# Substitutions in a nanobody against a DUF2007 protein

The target is a DUF2007 domain-containing protein from Actinomycetota, or possibly one domain of it: MPWPRFRKPAPKEDPDVSVDDPRLDGWETVSTFEDRATAVAWRDRLRELGVAASCVADRPLDRFGRGDVYLVVPPDQWSRANEIVENLE

The starting binder is a nanobody, numbered sequentially rather than by an antibody scheme: QVQLVESGGGVVQPGRSLRLSCAASGFTSKIIRMGWYRQAPGKQRELVASILGGSGYTNYADSVKGRFTISRDNSKNTMYLQMNSLKPEDTAVYYCATDTSPTIREYRYWGQGTQVTVSS

Predicted starting complex, target first:
Amino acid sequence: MPWPRFRKPAPKEDPDVSVDDPRLDGWETVSTFEDRATAVAWRDRLRELGVAASCVADRPLDRFGRGDVYLVVPPDQWSRANEIVENLE
Amino acid sequence: QVQLVESGGGVVQPGRSLRLSCAASGFTSKIIRMGWYRQAPGKQRELVASILGGSGYTNYADSVKGRFTISRDNSKNTMYLQMNSLKPEDTAVYYCATDTSPTIREYRYWGQGTQVTVSS
């Protein structure tokens, strides 16, 4: 019998941090963070300013929300997103 | 224009060391994935080592673990591969690869390759 692990979908554990979302393919990194809460706060700030922003990870975060989180945007919005992030730091 | 410049390849005797460098330039987005691949004649290209994410976590092929060390200097957008205790089976063209997107499955940016030859 075929083993489904070859094509099984990743579990959806975090509504705010995607691990493998093909709709975000090719989105570019604006900033990296080592915790979920900080990344999500920046995502929300960019969204308030009209930037399509998402948080992604390449591995599940630990139970405290720690791990690599990437703040990503569409390539054509990267320069504006970067300017916002740099000016608000 | 994106450019990856590899250096450090050469011909060495077994048991010796080499250090490869890969300098990246021309990227506007942040580089968050860097890796070394190698390809020997008649073989598939294989991952040797990678350094990923803001944390810089590393992965190594089993065949090089304990002998090779990947590192990076983010202020220079440069990564390094220290290759110790080289063996004839390490003979290959070594390629550096990078990407700025965590969602791309394959690396989009590759260097030209540098030859490493380990022979007596």

The site centers on the target's E28 to T32 strand. In the binder's CDR3, T100 pairs backbone to backbone with target T29, P102 rests on target V56, Y70 and V72, and S101 and T103 hydrogen-bond to the backbone of the target's L24 to W27 loop. CDR1 covers target E28, T29, Y70 and W78, while CDR2 meets the target's charged loop residues D58, R59 and D68.

All structures and binding effects here are model predictions, and experiments could show otherwise.

## 1. S55G

S55G, in CDR2, is predicted to weaken binding. The serine hydrogen-bonds to target D68 through both backbone and side chain, whereas the glycine variant cannot be placed reliably. Losing the hydroxyl and loosening the loop are both plausible causes.

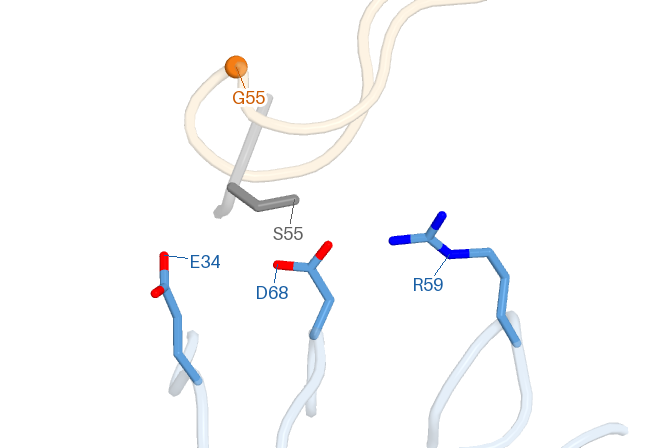
S55G overlaid on the earlier pose near target E34, R59 and D68, with the old side chain gray, the new residue orange and target residues blue. Throughout, dashed lines are the polar contacts of just the one model drawn; the description keeps to bonds found in a majority of the models.

## 2. G54N/S55K/Y57D

With G54N/S55K/Y57D, computed binding goes down sharply. In the starting CDR2, G54 and S55 hydrogen-bond to target D68, and Y57 to target D58. The variant has no dependable pose, though an aspartate facing target D58 could well be repelled.

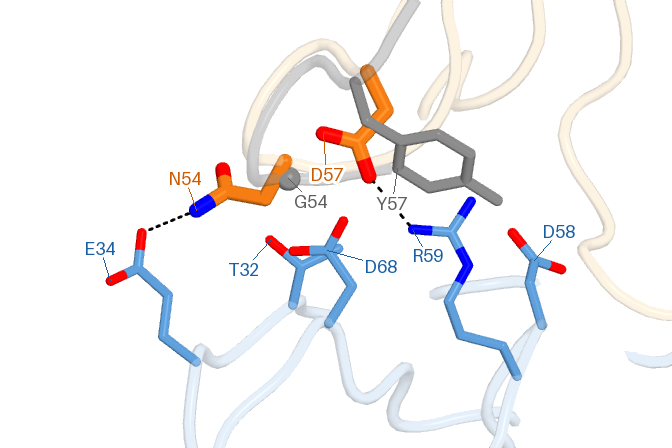
G54N and Y57D beside target D58, R59 and D68.

## 3. K30Y/Y57E/P102L

K30Y/Y57E/P102L is predicted to be severely damaging. Binder K30 only grazes the target, but P102 sits on the hydrophobic patch of target V56, Y70 and V72. Leucine may disturb that fit, and glutamate again brings an acid toward target D58. With the pose uncertain and the substitutions combined, neither can be singled out.

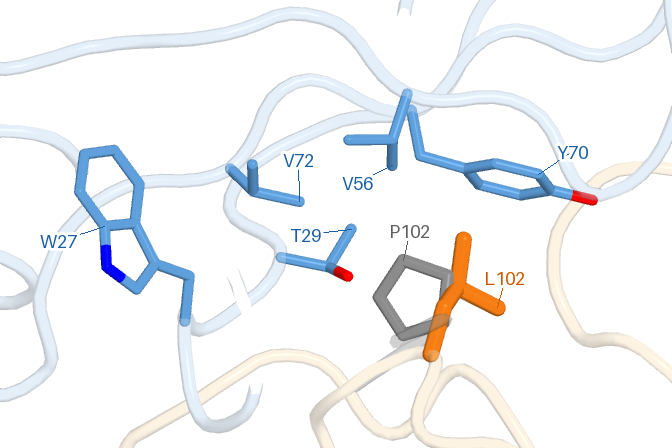
P102L among target V56, Y70 and V72.

## 4. Y57M

Y57M alone makes the nanobody less likely to bind, by the model, so the start remains the running best. The tyrosine lies against target R59 and hydrogen-bonds to target D58. Methionine lacks the hydroxyl for that bond, a possible cost, although its own contacts are unresolved.

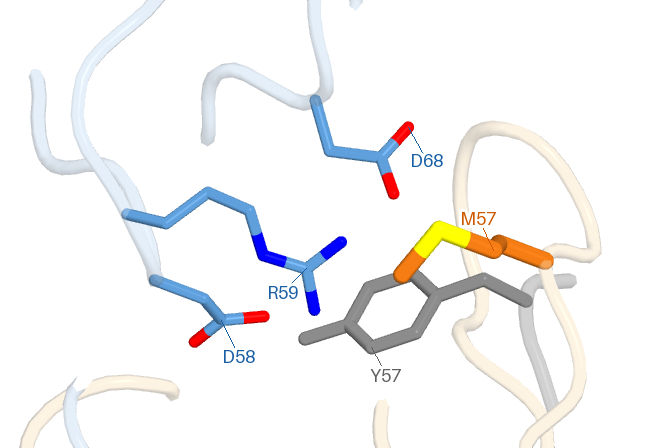
Y57M near target D58, R59 and D68.

## 5. S29N/I32V/Y57M

S29N/I32V/Y57M is predicted to stabilize the complex and becomes the running best. In CDR1, N29 keeps the hydrogen bond to target E28 and the contact with W78, while V32 touches target T29 and Y70 as isoleucine did. Binder M57 retains only the packing against target R59.

Elsewhere, binder R33 gains a salt bridge to target D58 and a hydrogen bond to Y70, while binder G54 and I104 lose their hold on target D68 and G26, respectively. Since Y57M alone is unfavorable, the gain probably involves one or both CDR1 substitutions, perhaps through a small reseating of the binder.

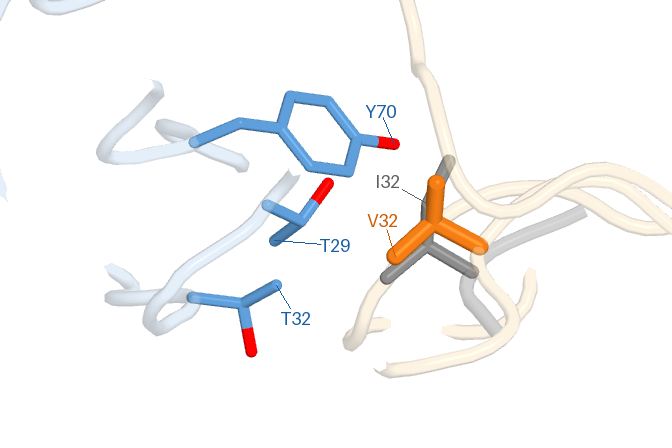
I32V against target T29, T32 and Y70.

## 6. N29R/M57Q

Computed binding goes up with N29R/M57Q, and both are carried forward. Binder R29 lies along target E28 and W78, replaces asparagine's hydrogen bond to E28 with a salt bridge, and reaches the backbone of target P75. A long, cationic side chain suits an acid beside an aromatic ring. Binder Q57 hydrogen-bonds to target R59, where methionine only packed. Either change could contribute.

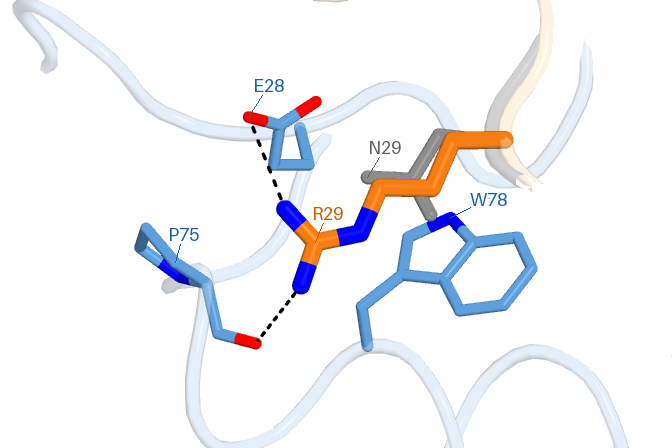
N29R with target E28, P75 and W78.

## 7. R29N

The reversion R29N is predicted to destabilize the complex, so arginine stays. Asparagine still hydrogen-bonds to target E28 and touches W78, but the salt bridge and the bond to target P75 are gone. This step isolates position 29, suggesting that arginine's charge and reach matter.

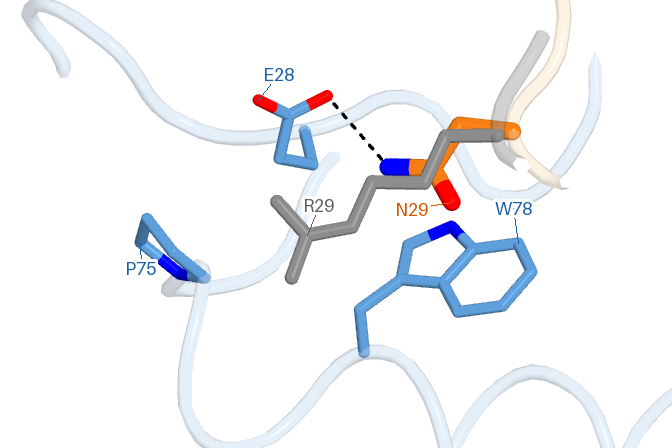
R29N with target E28, P75 and W78.

## 8. S55D/S101G/Y107R

S55D/S101G/Y107R is predicted to weaken binding greatly. In the running best, S55 hydrogen-bonds to target D68 and S101 to the backbone of target W27, while Y107 makes no lasting contact. The variant's placement is unclear, but an acid facing D68 and a missing hydroxyl in CDR3 are reasonable suspects.

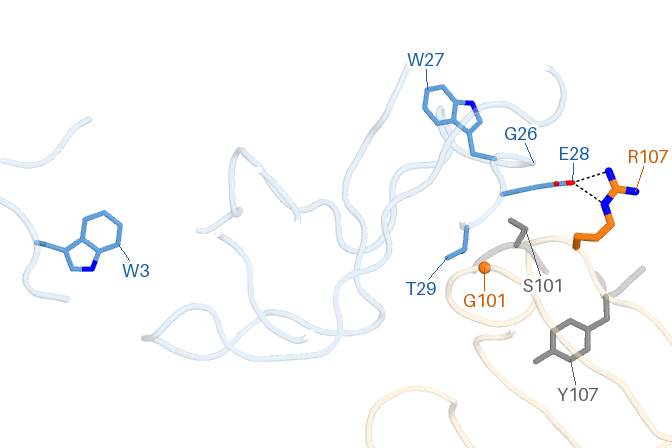
S101G and Y107R with target W3, G26, W27 and E28.

## 9. K30V/G53Y/G54V

The K30V/G53Y/G54V variant is less likely to bind, by the model. Binder position 30 shifts its packing from target V30 to T29, and Y53 gains contact with target T32. Binder V54 packs against target T32, D68 and Y70, but without glycine's backbone hydrogen bond to Y70. Binder R29 also loses its bond to target P75. The added packing apparently fails to repay the lost polar contacts.

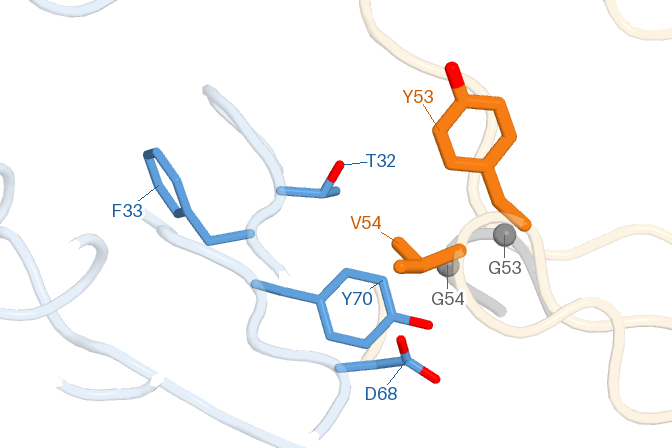
G53Y and G54V near target T32, D68 and Y70.

## 10. S55G/Q57R

For S55G/Q57R, computed binding goes down. Glycine gives up the hydrogen bonds to target D68. Binder R57 forms a salt bridge with target D58, but binder R33 loses its own, so the bridge merely changes hands. The new arginine also puts positive charge beside target R59, where glutamine offered a hydrogen bond, which may add to the cost.

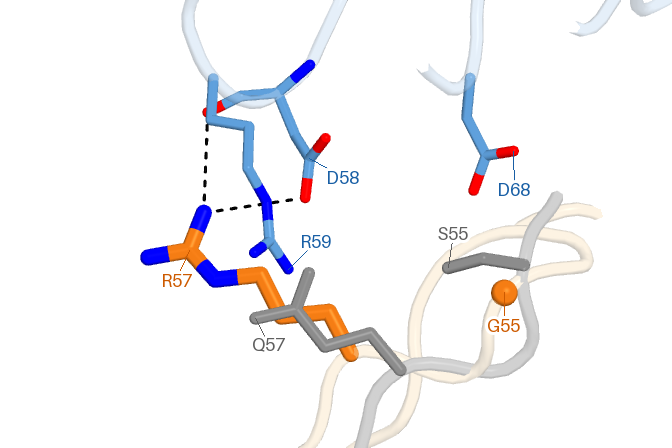
S55G and Q57R facing target D58, R59 and D68.

## 11. R29M/L52Y/P102Y

R29M/L52Y/P102Y is predicted to destabilize the complex substantially. Methionine cannot keep the salt bridge to target E28, and the tyrosines add bulk where binder L52 meets target D58 and binder P102 meets the hydrophobic patch. Crowding is plausible, but no trustworthy pose is available to confirm it.

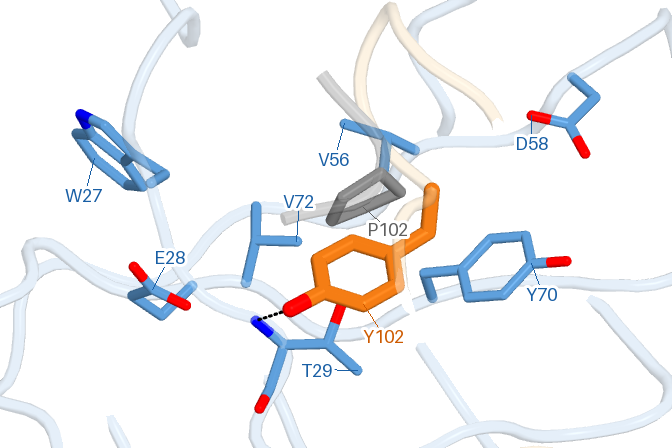
P102Y among target W27, V56, Y70 and V72.

## 12. K30W/S55Q/N59F

K30W/S55Q/N59F leaves the nanobody far less likely to bind, by the model. Beforehand, binder K30 leans on target V30, binder S55 bonds to target D68, and binder N59 has no consistent partner. Each replacement is larger and may fit poorly, but the model settles on no clear arrangement, leaving the cause open.

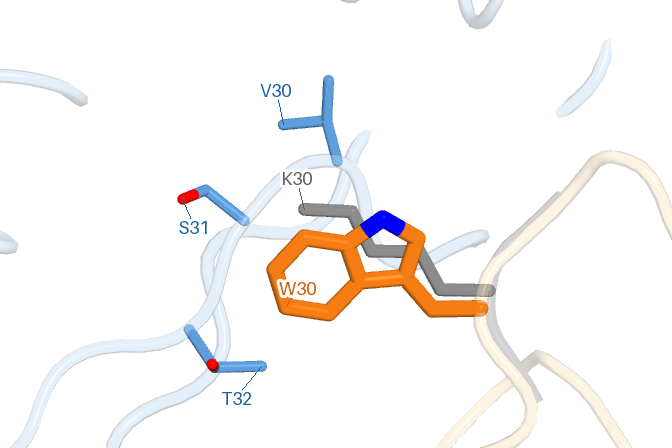
K30W beside target V30, S31 and T32.

## 13. V32S/T103L

Computed binding falls steeply with V32S/T103L. Binder V32 supplies nonpolar contact with target T29 and Y70, and binder T103 hydrogen-bonds to the backbone of target L24, G26 and W27. Serine offers less packing surface and leucine has no hydroxyl, so both sites probably suffer, though the variant's geometry is uncertain.

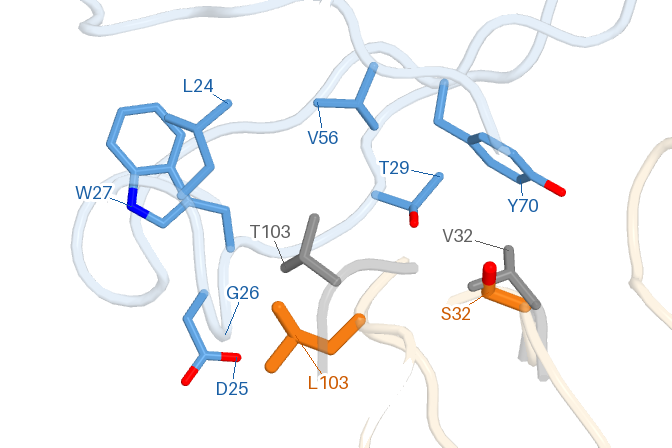
V32S and T103L overlaid on the earlier pose, with target L24, G26, W27, T29 and Y70.

## 14. R29D/L52K/S101G

R29D/L52K/S101G is predicted to be highly damaging. It reverses the charge facing target E28, replaces the leucine lying against target D58, and removes the hydroxyl that bonds to target W27. Repulsion from E28 is a plausible factor, but no reliable complex emerges.

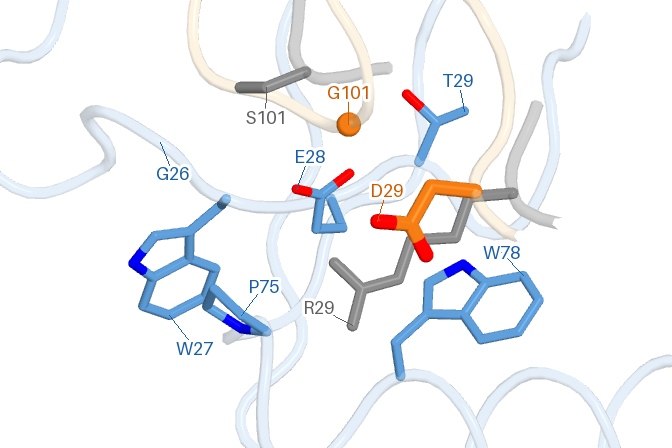
R29D and S101G overlaid on the earlier pose, with target W27, E28, P75 and W78.

## 15. V32L

V32L on its own is predicted to weaken binding drastically. Valine fits against target T29 and Y70, as isoleucine did, yet the leucine variant finds no convincing placement. Valine and isoleucine both branch at the beta carbon and leucine branches farther out, so shape appears to matter beyond hydrophobicity.

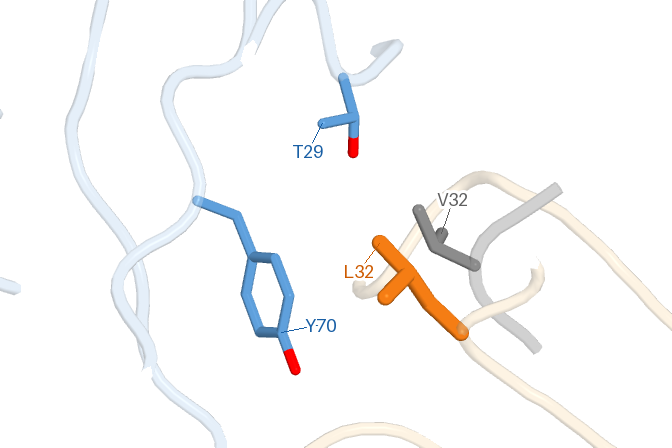
V32L against target T29 and Y70.

## 16. I104R

I104R, in CDR3, is predicted to strengthen binding and becomes the running best. Isoleucine only brushes target D25 and G26, whereas arginine packs against G26 and forms a salt bridge with target E28. Binder R108 loses its bridge to that glutamate, so the benefit may come from a better-placed charge together with the added packing.

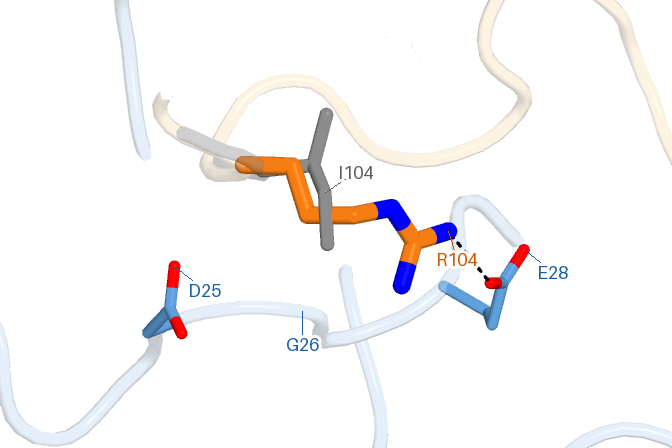
I104R with target D25, G26 and E28.

## The resulting design

The overall best carries S29R/I32V/Y57Q/I104R and is predicted to bind far better than the start: QVQLVESGGGVVQPGRSLRLSCAASGFTRKIVRMGWYRQAPGKQRELVASILGGSGQTNYADSVKGRFTISRDNSKNTMYLQMNSLKPEDTAVYYCATDTSPTRREYRYWGQGTQVTVSS

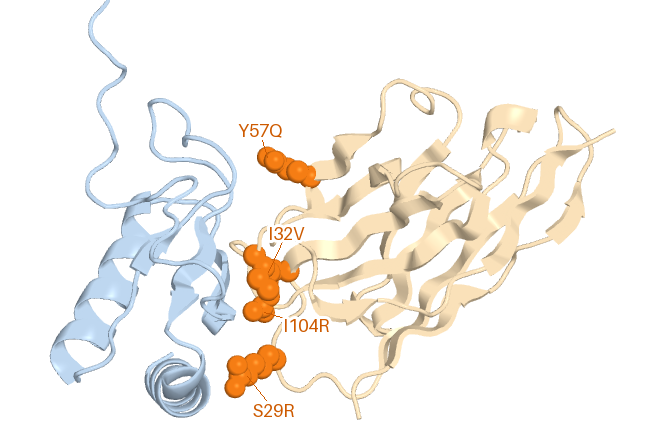
The final complex, with the target pale blue, the binder pale orange and side chains that differ from the start as orange spheres.

## What this target wants

The predictions favor keeping the binder's CDR3 core: T100 paired with the target strand, compact P102 on the hydrophobic patch, and the hydroxyls of S101 and T103 against the target's loop backbone. The support comes from contacts and combined substitutions, since none of these residues is changed alone.

Around target E28, the model prefers arginine at binder positions 29 and 104. In the final complex R104 holds the salt bridge, while R29 retains only its packing against target E28 and W78. Binder position 32 appears to need a beta-branched hydrophobic residue against target T29 and Y70. In CDR2, the favored design keeps glycines at 53 and 54, serine at 55 for target D68, and a neutral, polar glutamine at 57 for target R59.

The clearest things to avoid, by the model, are leucine at binder position 32 and glycine at 55. Combined substitutions also argue, less directly, against acids at 29, 55 or 57, bulk at 53, 54 or 102, and removing the hydroxyls at 101 and 103.